Designing a minibinder for a Blepharisma ubiquitin-like domain-containing protein

The target is a ubiquitin-like domain-containing protein from Blepharisma stoltei, and the sequence used here may be just one domain of it.

Target sequence: MRITIEPERTLGIEAISVDPNYDDTIENVMCLISLKITTVSSSELELIYNGRLLPLSTTLDKQNIREGHTLQLKRRRTSCCTLL

Starting minibinder, 64 residues: SPENEKDMKMKLRGARYLKRKYKKGKISKKEFEEEMKPPKEAPEHYSKGERKEYRKRLDEILSN

Backbone model:
Amino acid sequence: MRITIEPERTLGIEAISVDPNYDDTIENVMCLISLKITTVSSSELELIYNGRLLPLSTTLDKQNIREGHTLQLKRRRTSCCTLL
Amino acid sequence: SPENEKDMKMKLRGARYLKRKYKKGKISKKEFEEEMKPPKEAPEHYSKGERKEYRKRLDEILSN
């Protein structure tokens, strides 16, 4: 299925199109995205759908992601969980 | 750098995924070649040694 990856403005990269299977994991999708990125480390990025962080272990079908849907690509921020 | 090594591993895994789709007949040879055009270039932020390692590992995947 064809999905669109819309990067946040601060990444300075263009929209990305990938063609995963809907039983693919988010991790697999991230690996496909990484092939298209040459200016920033893809290991620091995460995918968002409908305002929700997509865990790497879930699949596109479990998240109801379908043909033509758009996911947001953002810099990882949730690893900075401070107790203060 | 550890960040570049992690990024390289993600790219190589993506290349293996595309190669498997091509070998299973899920994408054409033409589609596979188009998808692999940008990844053949090592990212600009890799060191000279990292670019060489990436190219070596990528060529191994593509020749399989």

The target's site includes a helix running from Glu27 to Lys36, which presents hydrophobic Met30, Cys31, Leu32 and Leu35 alongside Ser34. Before it lies a loop bearing Asp19, Asn21 and Asp24, and after it a loop from Ile37 to Ser41 leads into helical Ser42 and Ser43. The binder meets this surface mainly with its first helix, helped by its second helix and the following loop.

All structures and binding outcomes here are computed predictions, not measurements. Each variant carries edits to the incumbent, the best binder so far, and is compared with it.

What happens when p.Lys6Thr, p.Lys11Tyr and p.Gly14Tyr enter the first helix together? Predicted binding is greatly reduced. In the incumbent, Lys6 rests against target Ser43, Lys11 hydrogen-bonds to the backbone of target Ser34 and Ile37, and Gly14 grazes the target helix. The variant cannot be placed reliably on the target. The new rings may crowd the interface, but their effects cannot be separated here.

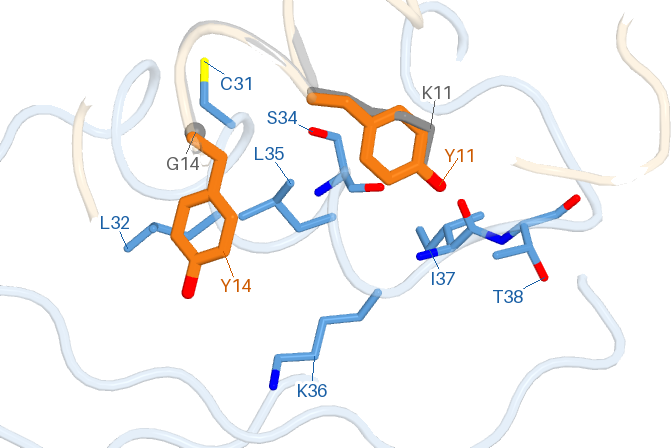
Edits p.Lys11Tyr and p.Gly14Tyr overlaid on the incumbent's pose near target Cys31, Ser34 and Leu35, with old side chains gray, new ones orange and target residues blue. Throughout, dashed lines are the polar contacts of just the one model drawn; the text counts only contacts that most of the models share.

Does removing positive charge matter, with p.Lys6Glu in the first helix and p.Lys26Ala in the loop after it? Predicted binding is essentially unchanged, and the incumbent stays. Glutamate leans on target Ser43 as lysine did, suggesting that this contact needs no particular charge. Binder position 26 has no lasting contact in either form.

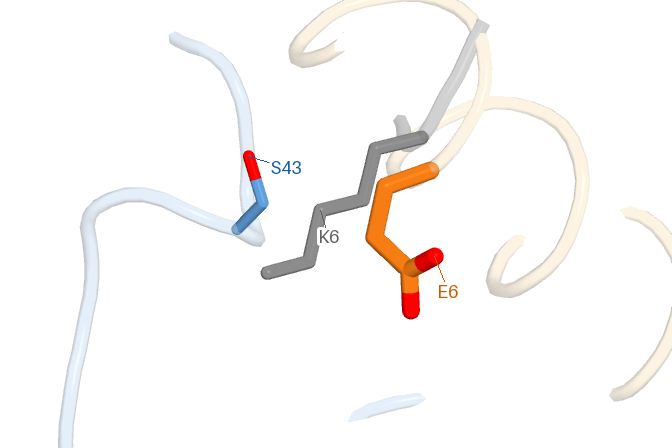
The edit p.Lys6Glu beside target Ser43.

What about p.Lys11Ala and p.Gly14Ala in the first helix, with p.Pro43Val in the loop after the second? This variant scores far below the incumbent, and its placement is uncertain. Alanine cannot supply lysine's side-chain hydrogen bonds, which is one plausible cause. The added methyl at position 14 may also matter, as may replacing the proline that lay against target Thr38.

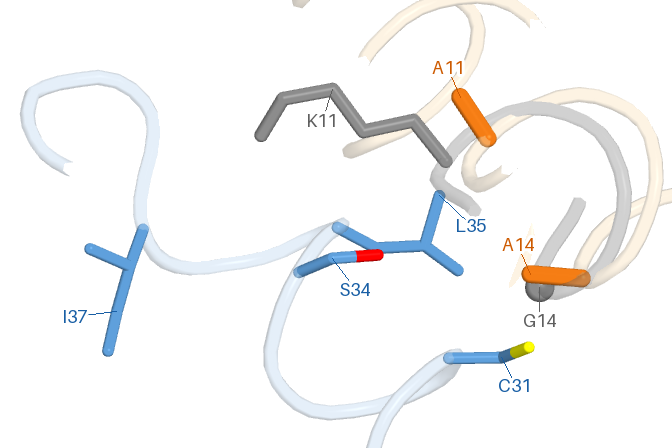
Edits p.Lys11Ala and p.Gly14Ala with target Cys31, Ser34, Leu35 and Ile37.

How does the first helix take p.Glu3Tyr, p.Met10Ile and p.Lys21Glu? The variant scores about level and is not kept. The backbone of binder Tyr3 hydrogen-bonds to target Ser41 and Ser43, while Ile10 trades target Met30 and Ser42 for Cys31. Binder Glu21 bonds to target Asn21 instead of the Asp19 backbone. Binder Lys11 and Arg13 lose some hydrogen bonding, so gains and losses may cancel.

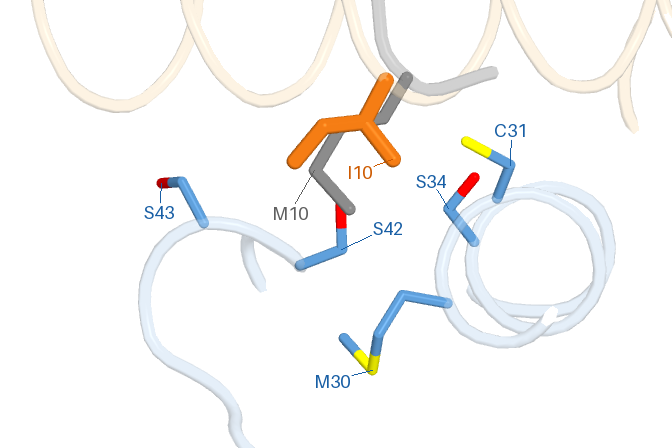
The edit p.Met10Ile among target Met30, Cys31, Ser42 and Ser43.

What does p.Lys11Tyr do alone? The variant is predicted to bind far worse, and no dependable arrangement of the complex emerges. This first-helix edit is therefore enough to cause a large loss. A slender, flexible lysine can offer its amine to the backbone oxygens of target Ser34 and Ile37, in a geometry that a rigid ring probably cannot match.

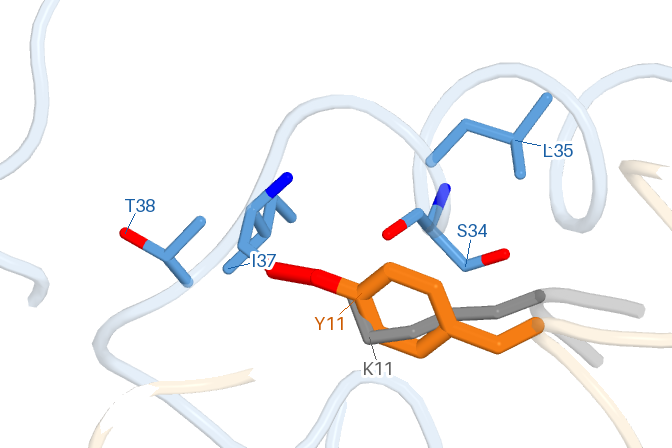
The edit p.Lys11Tyr near target Ser34, Leu35, Ile37 and Thr38.

And if the first helix receives p.Asp7Leu, p.Lys11Asp and p.Ala15Pro? Predicted binding is sharply reduced, with no trustworthy pose to inspect. Chemistry makes each edit a suspect. Leucine cannot reproduce the hydrogen bonds from binder Asp7 to target Ser42, aspartate at position 11 cannot donate to backbone oxygens, and proline tends to disrupt a helix.

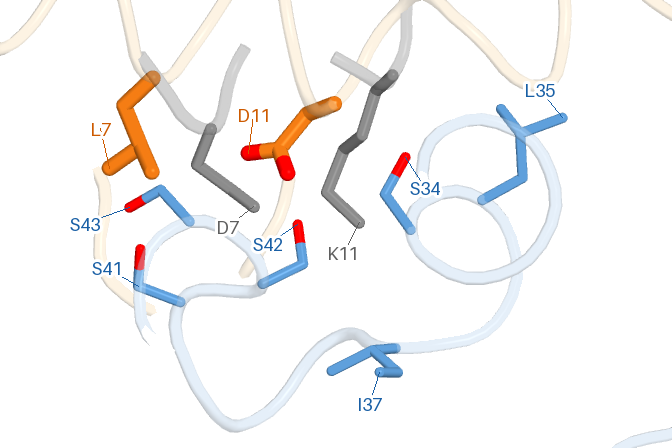
Edits p.Lys11Asp and p.Asp7Leu overlaid on the incumbent's pose near target Ser34, Ile37 and Ser42.

What follows from p.Leu18Tyr in the first helix and p.Pro38Met in the second? This variant is predicted to bind better, and both edits pass into the new incumbent. Tyr18 keeps leucine's contacts with target Leu32 and Leu35 and also reaches Asp19, hydrogen-bonding to its backbone. Met38 lies against target Lys36, whereas proline only brushed Leu35. Binder Met10 gains target Cys31, and binder Tyr17 gains target Pro20 and Asn21. The broader contact may explain the improvement, though neither edit can be credited alone.

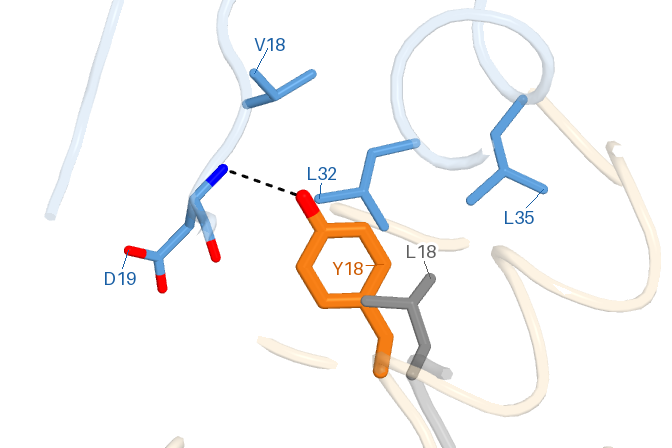
The edit p.Leu18Tyr with target Asp19, Leu32 and Leu35.

How do p.Lys11Gln in the first helix and p.His45Arg in the loop fare? Together they score below the incumbent. Gln11 still bonds to target Ser34 but not to Ile37, and Arg45 contacts target Ser41 in place of Val40. Binder Asp7 also loses its bond to the target Ser42 backbone. Shorter, neutral glutamine may be only a partial substitute for lysine.

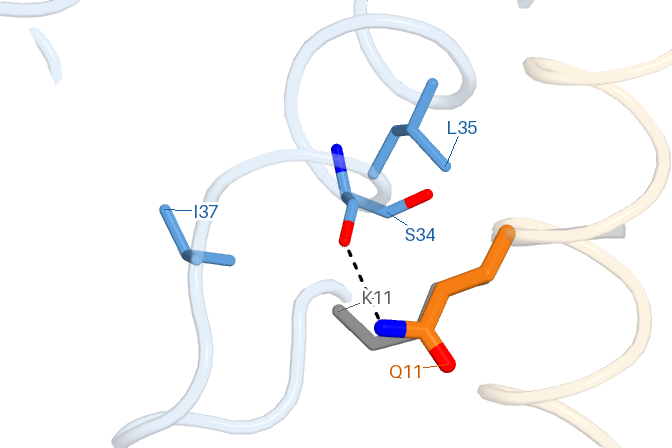
The edit p.Lys11Gln beside target Ser34, Leu35 and Ile37.

What if p.His45Arg is paired instead with p.Arg13Leu in the first helix? Predicted binding is about the same, so neither is adopted. Leu13 retains target Cys31 but gives up arginine's salt bridge to Glu27 and hydrogen bond to Asn28. Arg45 now touches target Val40 and Ser41 and bonds to the Thr38 backbone. Either the polar contacts of binder Arg13 contribute little, or the loop compensates.

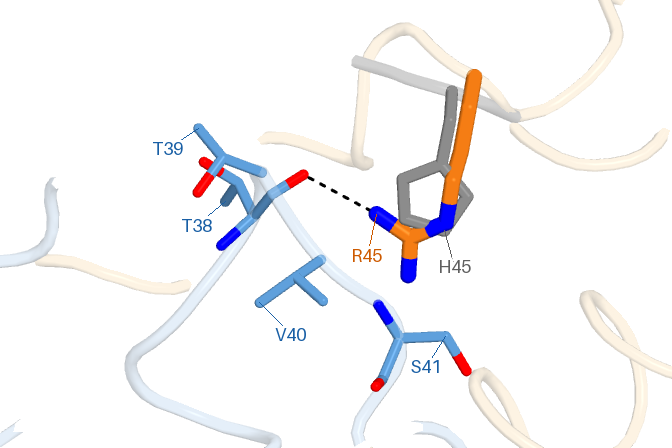
The edit p.His45Arg along target Thr38, Thr39, Val40 and Ser41.

Where do p.Asp7Ile in the first helix and p.Met38Phe in the second leave the design? It scores far below the incumbent. Ile7 sits against target Ser41 and Ser43 without aspartate's hydrogen bonds to Ser42, and Phe38 only skims target Leu35 and Lys36. Binder Pro43 and His45 also lose their contacts with the target loop. A hydrophobic side chain probably suits these serines poorly, although the phenylalanine may share responsibility.

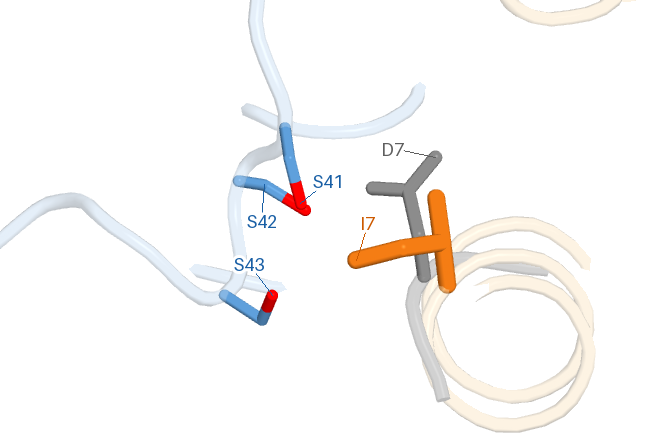
The edit p.Asp7Ile beside target Ser41, Ser42 and Ser43.

What comes of p.Ala15Arg in the first helix, p.Glu34Pro in the second and p.Glu44Asp in the loop? The variant is predicted to bind much worse. Arg15 makes fuller contact with target Leu35, Pro34 loses a faint contact with target Lys36, and Asp44 preserves a backbone-to-backbone hydrogen bond with target Thr38. Meanwhile binder Tyr18 lets go of target Asp19, and binder Glu31 brings a like charge near that aspartate. Proline may distort the second helix, but that cause is not isolated.

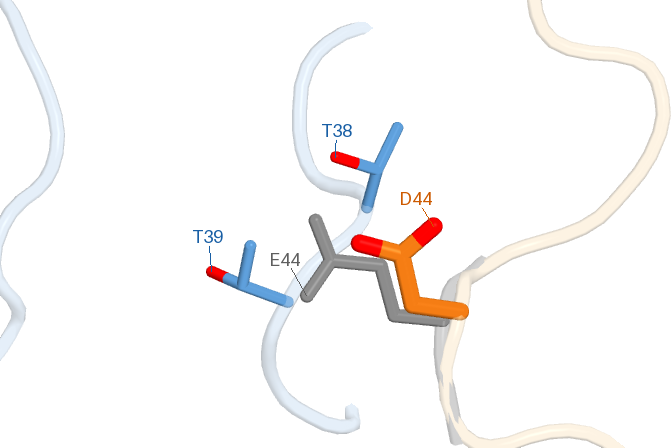
The edit p.Glu44Asp next to target Thr38 and Thr39.

Do p.Lys6Arg in the first helix and p.Met36Gly in the second make a difference? Predicted binding is reduced. Arg6 scarcely reaches target Ser43, and Gly36 lacks methionine's light touch on target Leu35. Binder Tyr17 and Tyr18 lose target Pro20 and Asp19, respectively. Glycine could loosen its helix, which might account for these more distant changes.

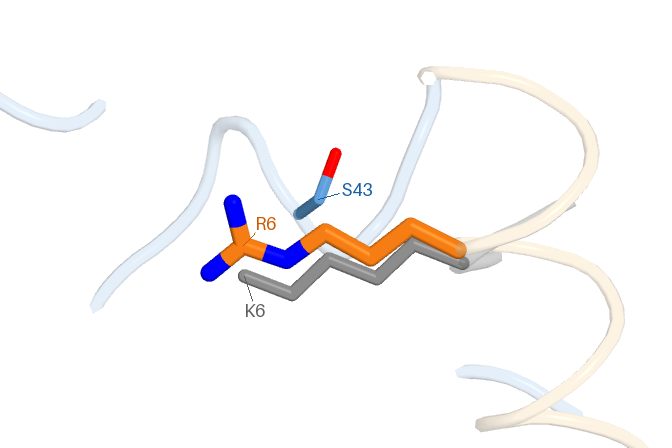
The edit p.Lys6Arg near target Ser43.

How about p.Met10Gln in the first helix with a charge reversal, p.Glu35Arg, in the second? The pair scores below the incumbent. Gln10 hydrogen-bonds to target Ser42 but no longer meets Met30. Where Glu35 formed salt bridges with target Arg2 and Lys36, Arg35 puts positive charge near Arg2 and pairs with target Asp19. The new polar contacts apparently do not repay what is lost.

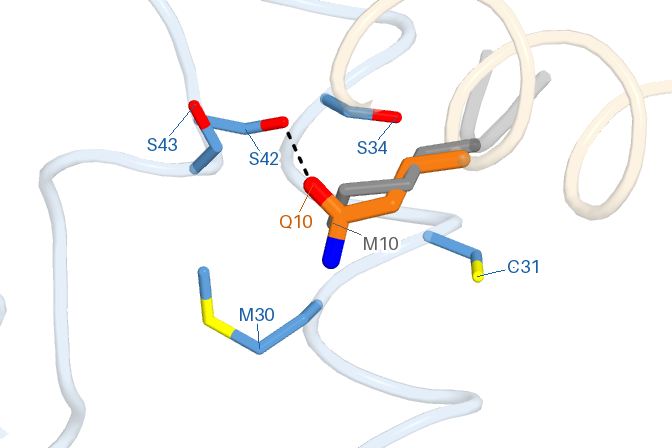
The edit p.Met10Gln among target Met30, Cys31, Ser34 and Ser42.

What does a branched hydrophobic residue do in the first helix, with p.Lys11Ile alone? It is predicted to bind worse. Ile11 still lies against target Ser34 and bonds to it through its own backbone, but the side-chain bonds to the target backbone at Ser34 and Ile37 vanish. Although some contacts elsewhere go too, this suggests that lysine's amine matters beyond simply filling space.

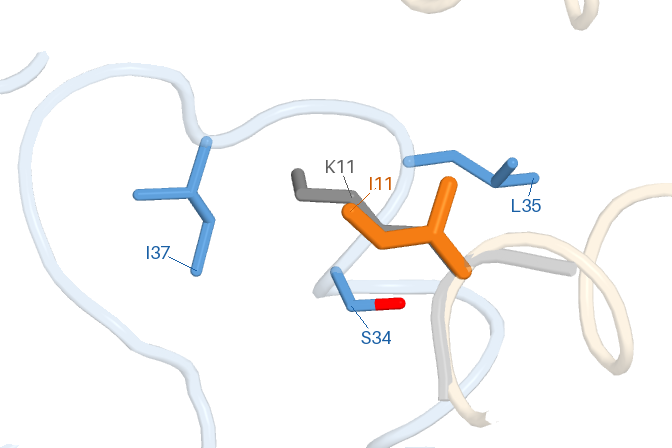
The edit p.Lys11Ile with target Ser34, Leu35 and Ile37.

What is the effect of p.Lys6Asn in the first helix with the loop edits p.Ile27Val and p.Glu44Leu? Predicted binding is reduced. The shorter Asn6 loses target Ser43, and Val27 loses a marginal contact with target Asp19. Leu44 keeps the bond to target Thr38, which needs only backbone atoms. Binder Met10, Tyr17 and Tyr18 also shed contacts, so small losses may be adding up.

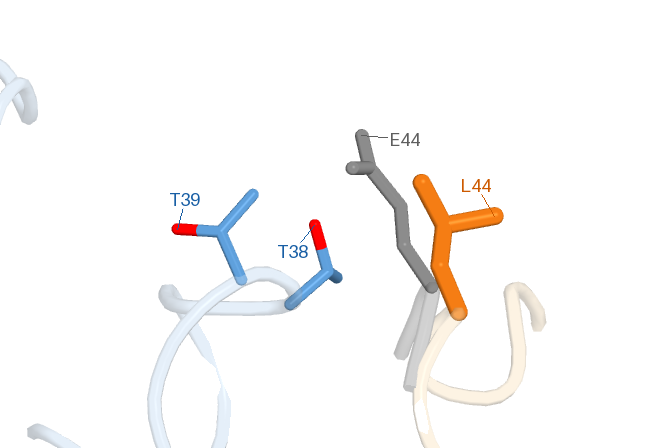
The edit p.Glu44Leu beside target Thr38 and Thr39.

How does the design respond to p.Glu3Ala and p.Lys9Glu in the first helix, plus p.His45Phe in the loop? It scores above the incumbent and replaces it, carrying all three edits forward. Ala3 removes a negative charge that sat close to the target's own Glu44, while Glu9, like the lysine before it, makes no persistent contact. Phe45 spreads along target Thr38, Thr39, Val40 and Ser41, where histidine met only Val40. Less repulsion and wider packing are both plausible contributors.

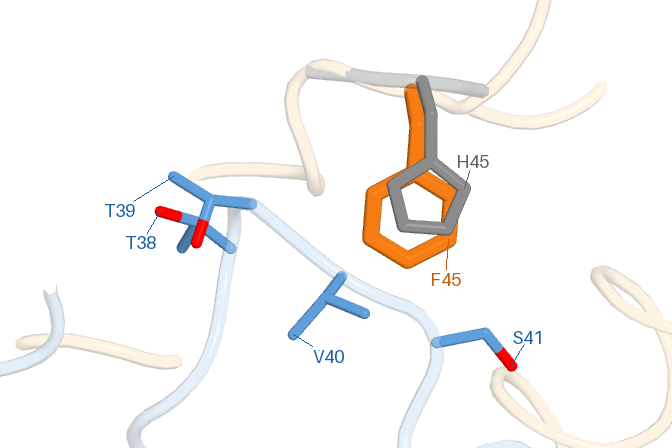
The edit p.His45Phe along target Thr38, Thr39, Val40 and Ser41.

Does reversing a loop charge with p.Glu41Arg change anything? Predicted binding stays about level, and the incumbent remains. Glutamate only grazed target Thr38, and arginine finds no stable partner. Contacts shift elsewhere, but this position seems too peripheral for its charge to matter much.

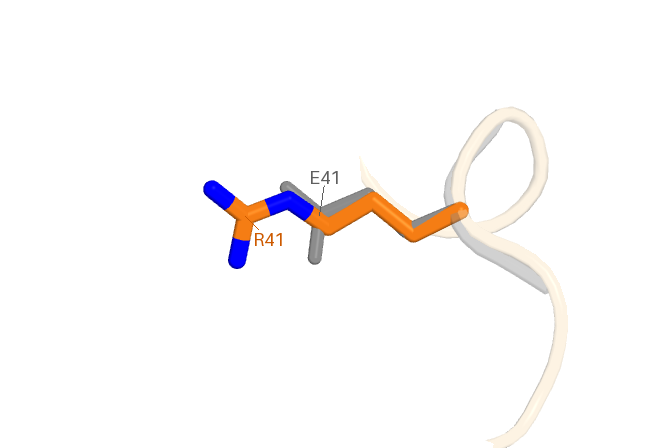
The edit p.Glu41Arg, with no target residue near enough to be drawn.

What happens when p.Tyr18Ile puts a smaller side chain in the first helix? Predicted binding is improved, and the edit is kept. Ile18 retains target Leu32 but gives up Asp19 and Leu35, and binder Glu35 loses its salt bridge to target Arg2. Elsewhere, the backbone of binder Ala3 gains hydrogen bonds to target Ser41 and Ser43, and binder Met38 reaches target Thr38. The local contacts do not explain the gain; perhaps the smaller residue lets the whole binder settle differently.

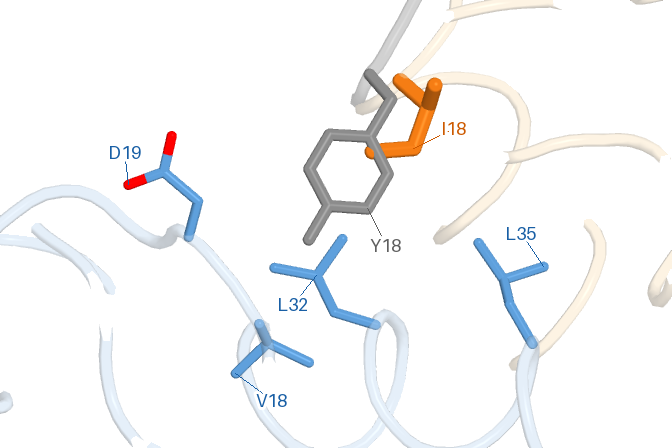
The edit p.Tyr18Ile with target Asp19, Leu32 and Leu35.

This variant is the best overall and is predicted to bind far better than the starting design. Relative to the start, it carries p.Glu3Ala, p.Lys9Glu, p.Leu18Ile, p.Pro38Met and p.His45Phe, and its interface is modelled with confidence.

Final sequence: SPANEKDMEMKLRGARYIKRKYKKGKISKKEFEEEMKMPKEAPEFYSKGERKEYRKRLDEILSN

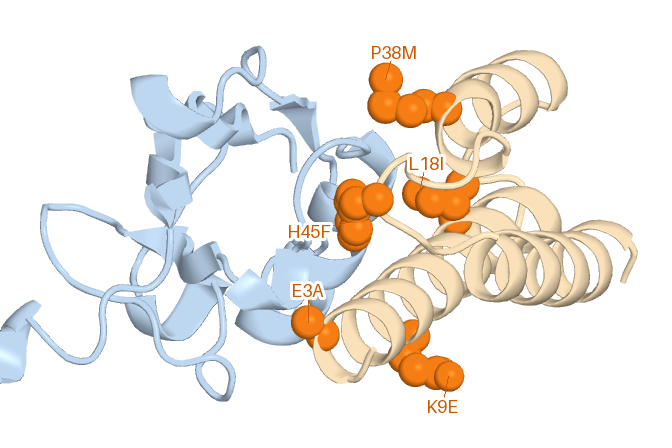
The whole final complex, with the target pale blue, the binder pale orange and side chains that differ from the start as orange spheres.

What, then, does this target want from a binder? The predictions favor a first helix that combines well-placed polar groups with hydrophobic packing. The clearest preference is for Lys11, bonding to the target backbone at Ser34 and Ile37, since every variant replacing it scores lower. Binder Asp7 against target Ser42 also appears important, though it changes only alongside other edits. Hydrophobic methionine or isoleucine seems to suit binder position 10, near target Cys31, and isoleucine is favored over tyrosine at position 18, against target Leu32. Binder Tyr17 spans target Asn21, Asp24 and Leu32, but no alternative is tested.

Beyond that helix, on evidence from combined edits, the predictions favor acidic Glu35 and flexible Met38 by target Lys36, and aromatic Phe45 across the target loop from Thr38 to Ser41. They argue most firmly against replacing binder Lys11. More tentatively, they discourage a hydrophobic residue at binder position 7, an acid at position 3 near target Glu44, and new prolines or glycines within the binder's helices.